Interviewer: The target is the ribosomal silencing factor RsfS from Hydrogenibacillus: MAQAVAEALLNKKGEDVRILSLRGLSLIADYFVLASGTSRPHVQALYEAAVDVFLERGIRPRIEGAEHRRWVLVDGGSVIVHVFHEEERSYYGLERLWSDAPEVPLPSPAPAP

The starting minibinder is: SSEEAAEEAAMKEFEKNLVIGMIRAMAQAREDDDPEAEEVFEELFELFPEFKDNPSIETLPEYERRYRALAERLQ

Designer: All structures and outcomes here are computed, not measured, and may be mistaken.

Interviewer: What do binder mutations I23->L and M26->G do?

Designer: The modelled interface improves, and both enter the parent, the design on which trials build. L23 keeps isoleucine's contacts with target E64, W71 and L73, while G26 gives up methionine's contacts with target R70, W71 and E88. Binder E15 also gains hydrogen bonds to the target backbone. Less bulk may let the first helix settle better, but neither mutation can be credited alone.

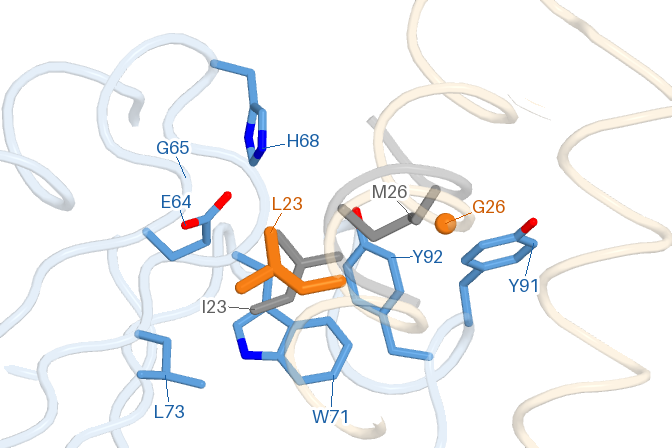
I23->L and M26->G near target W71, L73 and Y92, with old side chains gray, new ones orange and target residues blue. These views use one predicted model apiece and draw its polar contacts as dashes; some don't hold up in repeat predictions, and the text doesn't count them.

Interviewer: How about E8->D with E31->D?

Designer: That ranks lower than the parent. Both keep their charge but lose reach: D8 leaves target L27, and D31 retains the salt bridge to target R70 but not to R40.

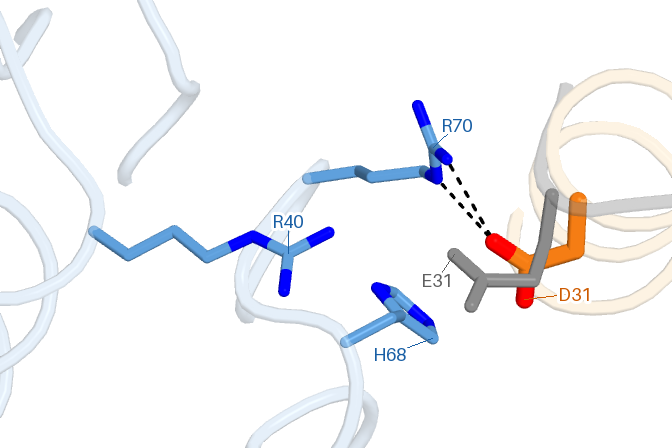
E31->D beside target R40, H68 and R70.

Interviewer: And F41->Y with F48->R?

Designer: The calculation strongly disfavors them. Y41 adds a hydrogen bond to the backbone of target Y92, but R48 loses target L97 and keeps only W98. A charge may suit that hydrophobic patch poorly, and binder E15 also loses its bonds to the target backbone.

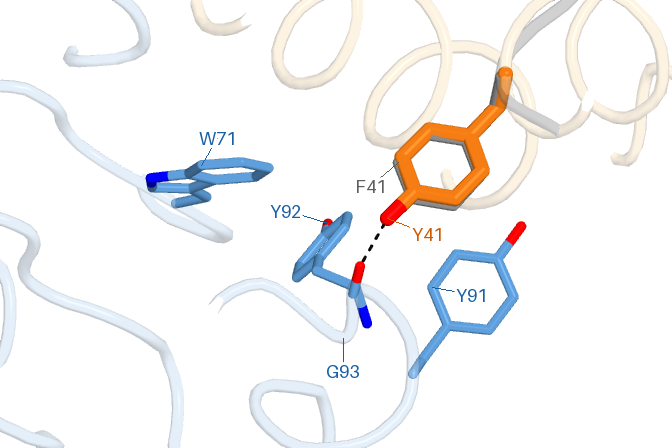
F41->Y beside target Y91, Y92 and G93.

Interviewer: What happens with K16->R and L23->Y?

Designer: The design is predicted to bind far worse. R16 adds a salt bridge to target E64 but approaches the target's positive R62. Y23 abandons target E64 and L73 for Y92 and L94, suggesting the ring cannot sit where leucine does.

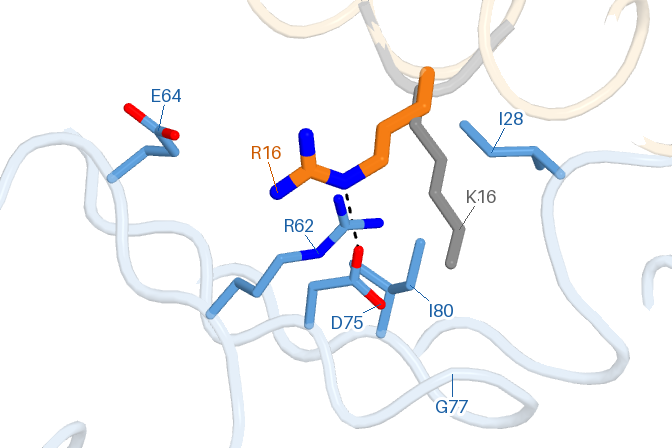
K16->R among target I28, R62, E64 and D75.

Interviewer: What about A27->N and Y67->F?

Designer: They rank higher and are carried forward. Like alanine, N27 touches target H68, but its amide also hydrogen-bonds to target Y92 and the W71 backbone. Binder position 67, in the third helix, makes no lasting target contact either way. The new bonds might help, though this trial doesn't isolate them.

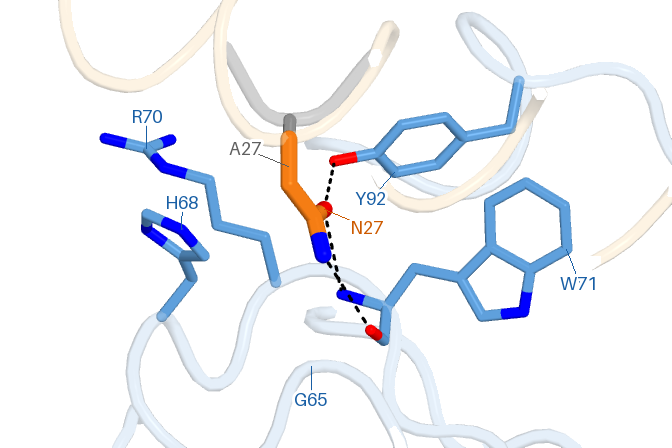
A27->N near target H68, W71 and Y92.

Interviewer: How do R30->G and E31->R fare?

Designer: The modelled interface deteriorates sharply. Glycine removes the salt bridge to target E88, and reversing the charge at 31 removes those to target R40 and R70. This end of the helix probably depends on matching the target's charges.

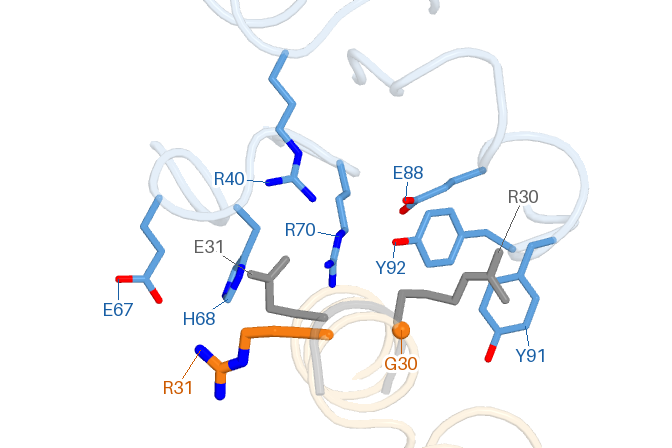
R30->G and E31->R near target R40, R70 and E88.

Interviewer: And E15->F with A29->Q?

Designer: That pair ranks far lower. F15 still touches target I28 but cannot reproduce glutamate's hydrogen bonds to target S26 and the backbone of L27 and I28. Q29 gains a hydrogen bond to target Y91, which alanine only grazes, apparently without compensating.

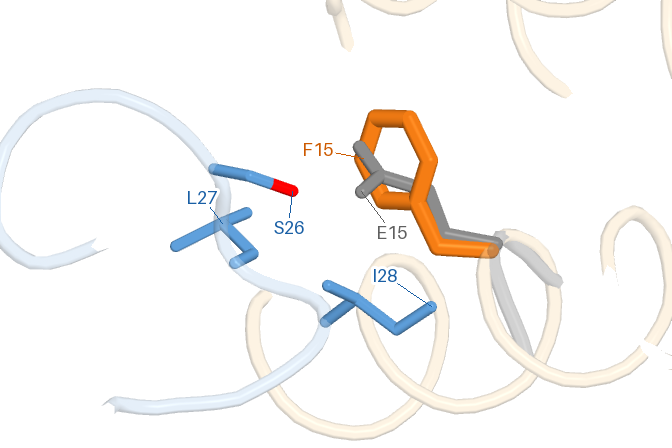
E15->F beside target S26, L27 and I28.

Interviewer: What comes of I20->F and E38->A?

Designer: They are disfavored by the calculation. Isoleucine rests against target E64, and F20 reaches R62 and L73 as well. Binder position 38 only brushes target Y91 before and after. The contacts don't clearly explain the decline.

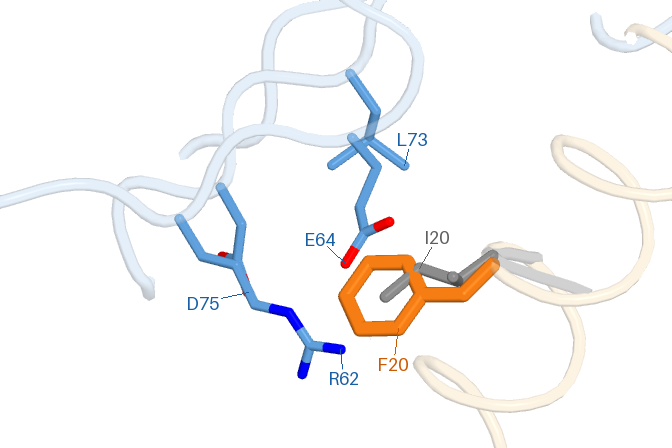
I20->F near target R62, E64 and L73.

Interviewer: What about I20->Y with A29->I?

Designer: Predicted binding is much worse. Y20 spreads as phenylalanine does and hydrogen-bonds to target D75, while I29 settles against target Y91. However, binder V19 loses target W71, and binder K52 loses its bond to the target L97 backbone. The added bulk may disturb the fit elsewhere.

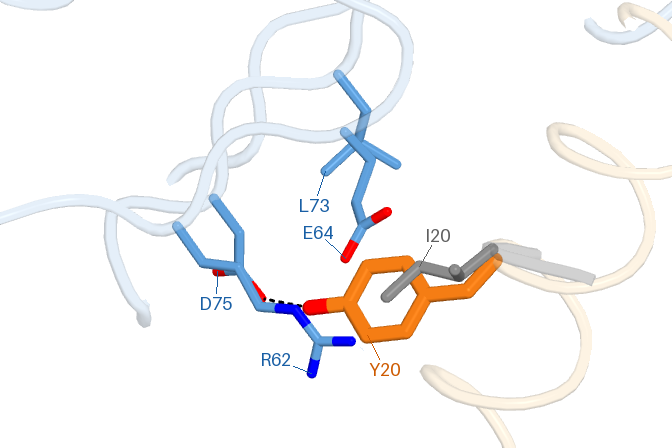
I20->Y near target R62, E64, L73 and D75.

Interviewer: And N27->A with F67->A?

Designer: The ranking is essentially unchanged, so the parent keeps N27 and F67. A27 loses the hydrogen bonds to target W71 and Y92, while binder R30 and E31 regain packing against target E88 and R70, respectively. Position 67 stays off the interface. Those asparagine bonds therefore look dispensable.

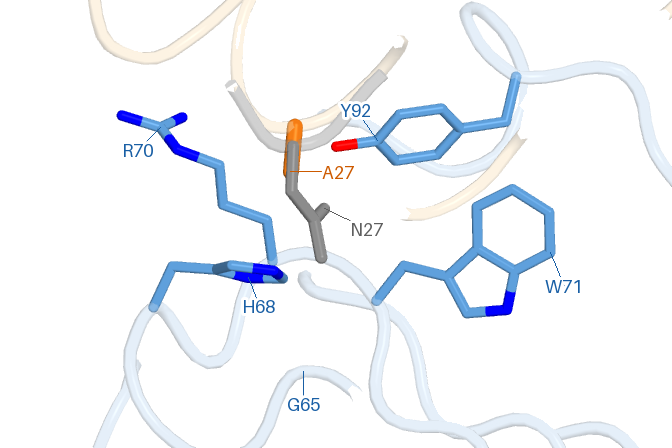
N27->A near target H68, W71 and Y92.

Interviewer: What do E15->K and K52->P do?

Designer: The modelled interface deteriorates greatly. K15 loses the hydrogen bonds to the target's S26 to I28 loop, as lysine's side chain cannot accept them. P52 gives up target S26, L97 and W98, and proline may also distort the second helix.

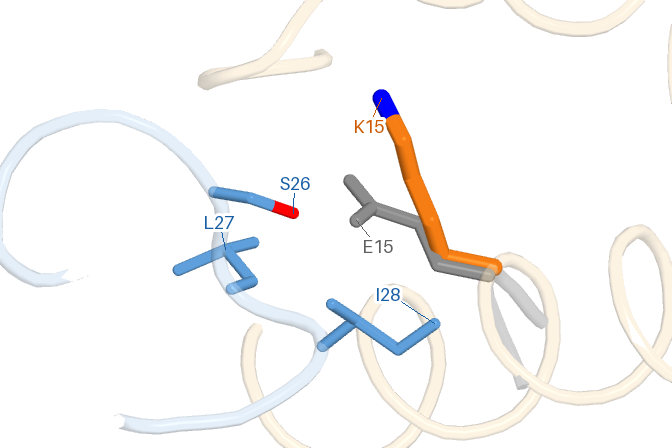
E15->K beside target S26, L27 and I28.

Interviewer: How about M11->Y and I20->E?

Designer: They rank far below the parent. Y11 touches target L27 just as methionine does. E20 forms a salt bridge with target R62 but lies near the target's acidic E64 and D75, where repulsion plausibly outweighs that gain.

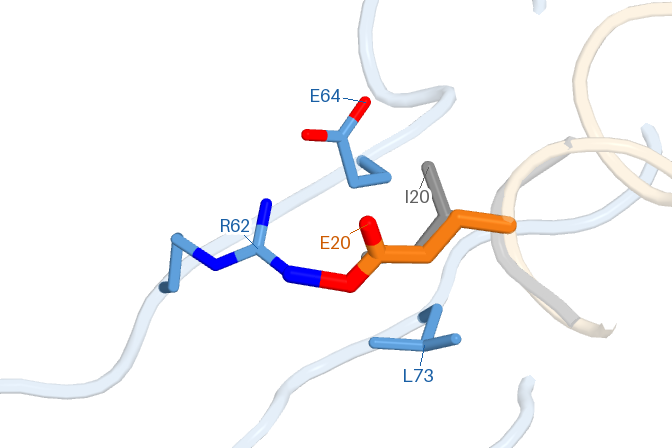
I20->E near target R62, E64 and L73.

Interviewer: And L23->I with N27->R?

Designer: The calculation heavily disfavors this pair. I23 meets the same target residues as leucine. R27 keeps target H68 but loses asparagine's hydrogen bonds, and binder E31 loses its bridge to target R40. Since alanine seems tolerated at 27, I suspect arginine's size or charge, or isoleucine's branching, more than the missing hydrogen bonds.

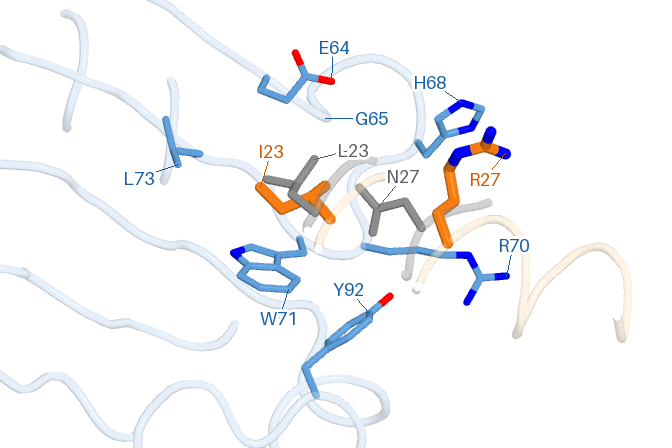
L23->I and N27->R near target H68, R70, W71 and L73.

Interviewer: What happens with L23->Y and E38->A?

Designer: The design is predicted to bind much worse. Y23 trades target E64 and L73 for H82, F84, Y92 and L94, while binder V19, M22 and N27 all lose interactions with target W71. A38 loses only a glancing contact. Tyrosine seems to disrupt the fit around that tryptophan.

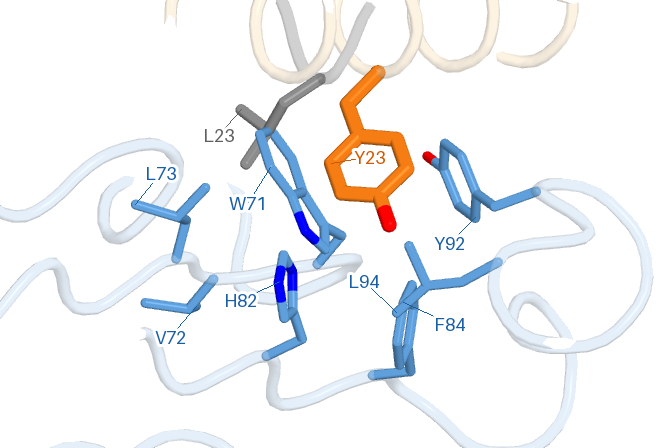
L23->Y among target W71, H82, F84, Y92 and L94.

Interviewer: What about K12->R and F48->L?

Designer: The calculation favors them, and both join the parent. R12 keeps lysine's contacts with target L27 and I28 and adds a hydrogen bond to the L27 backbone. L48 leaves target L97 but holds W98, which binder V19 now reaches too. Arginine at 48 also keeps just that contact, so remaining hydrophobic may matter, though the partner mutations differ.

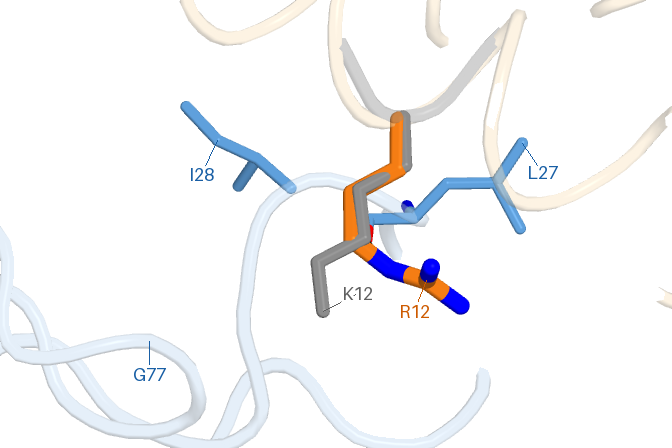
K12->R beside target L27, I28 and G77.

Interviewer: How do L23->N and K52->W fare?

Designer: They rank much lower. N23 hydrogen-bonds to the target W71 backbone but loses L73, placing a polar group in a largely hydrophobic site. W52 lies against target L97 and W98 without lysine's backbone bond, and binder E15 loses much of its hold on the target loop.

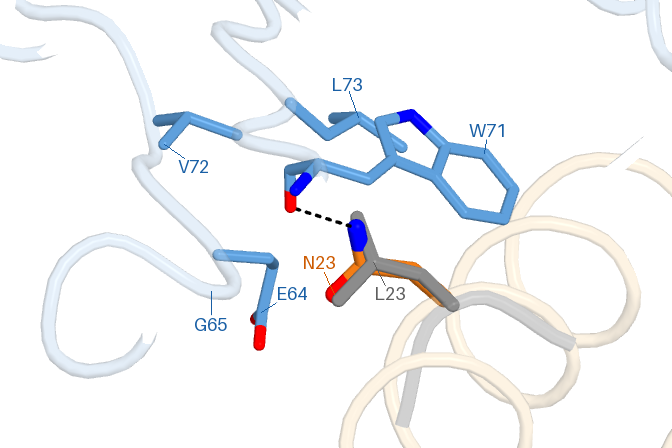
L23->N near target E64, W71 and L73.

Interviewer: And E15->S with V19->L?

Designer: Predicted binding stays about the same, and the parent is retained. S15 touches target I28 but loses glutamate's hydrogen bonds. L19 keeps target I28 and W71 and exchanges W98 for L73. Either leucine compensates, or a small polar residue is acceptable at 15.

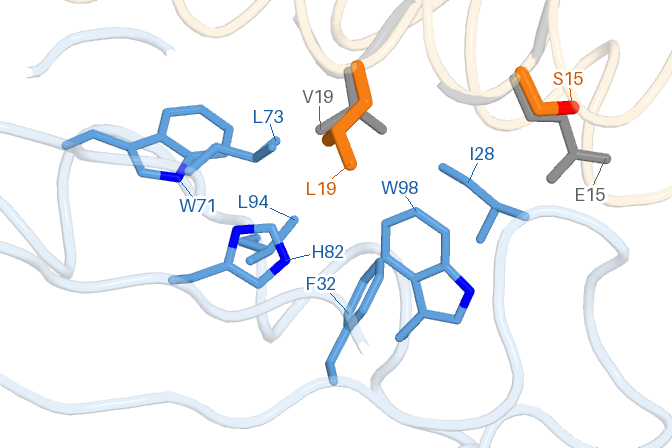
E15->S and V19->L with target I28, W71, L73 and W98.

Interviewer: What comes of E15->K and R30->I?

Designer: The modelled interface deteriorates badly. K15 again lacks the loop hydrogen bonds, and binder M11 and P55 lose target L27. I30 touches target R70, E88, Y91 and Y92 but cannot form arginine's salt bridge to E88. Either loss could contribute.

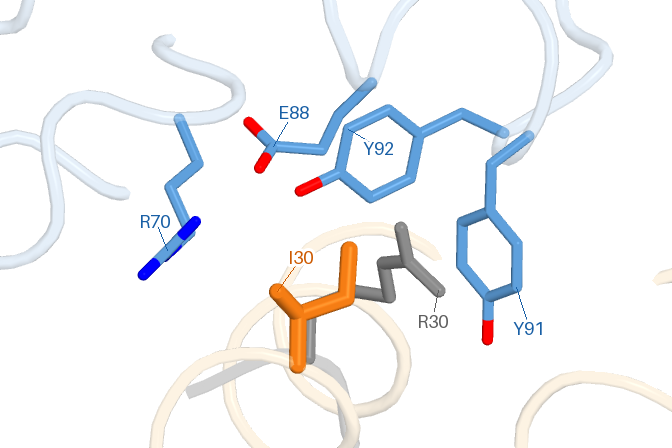
R30->I among target R70, E88, Y91 and Y92.

Interviewer: How about M22->W with F41->Q?

Designer: That design ranks lower. W22 keeps target W71 and L97 and adds Y92, G93 and L94, but Q41 only skims target Y91 and Y92, where phenylalanine packs. Binder E15 and V19 lose contacts too, so the larger ring's gains may be offset elsewhere.

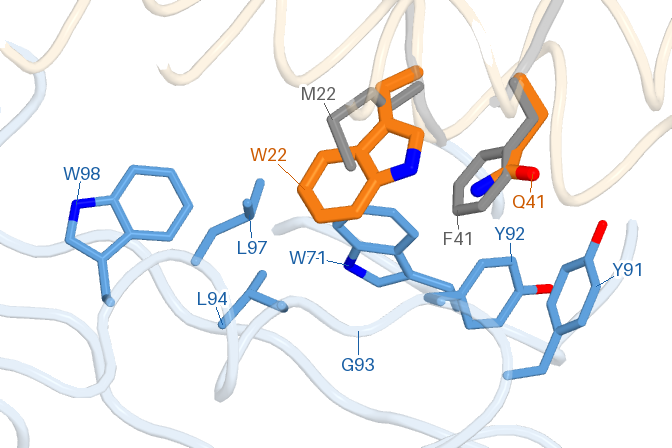
M22->W and F41->Q near target W71, Y91, Y92 and L97.

Interviewer: Which design is best overall?

Designer: The parent carrying K12->R, I23->L, M26->G, A27->N, F48->L and Y67->F. It ranks far higher than the start, and its interface is predicted with confidence: SSEEAAEEAAMREFEKNLVIGMLRAGNQAREDDDPEAEEVFEELFELLPEFKDNPSIETLPEYERRFRALAERLQ

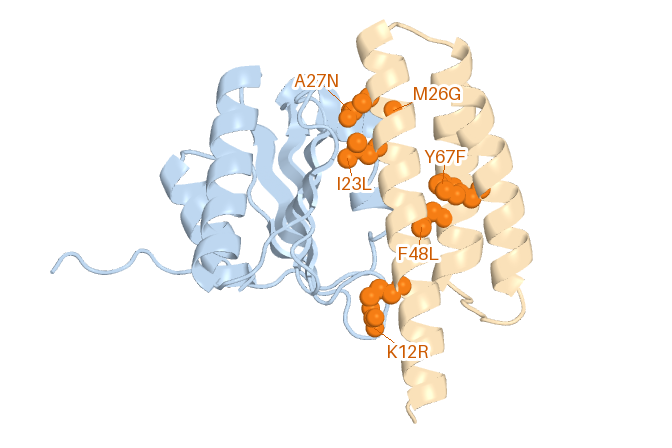
The final complex, with the target pale blue, the binder pale orange and side chains that differ from the start as orange spheres.

Interviewer: So what does this target want from a binder?

Designer: The mutations come in pairs, so individual preferences are inferences. The predictions favor a moderately sized hydrophobic center, with binder V19, M22 and L23 around target W71, isoleucine at 20 and glycine at 26. On the second helix, they favor phenylalanine at 41 against target Y91 and Y92, and hydrophobic residues at 45 and 48 against target L97 and W98.

Around that center, they favor binder R12 and E15 hydrogen-bonding to the target's S26 to I28 loop, and binder K52 to the target L97 backbone. Charges are matched: binder K16 with target D75, R24 with target E64, R30 with target E88, and E31 with target R40 and R70. Position 27 accepts asparagine or alanine.

The predictions disfavor designs with tyrosine or asparagine at 23, aromatic or acidic residues at 20, lysine or phenylalanine at 15, or arginine at 27, 31 or 48. Extra contacts from a larger side chain are a poor guide when its neighbors lose theirs.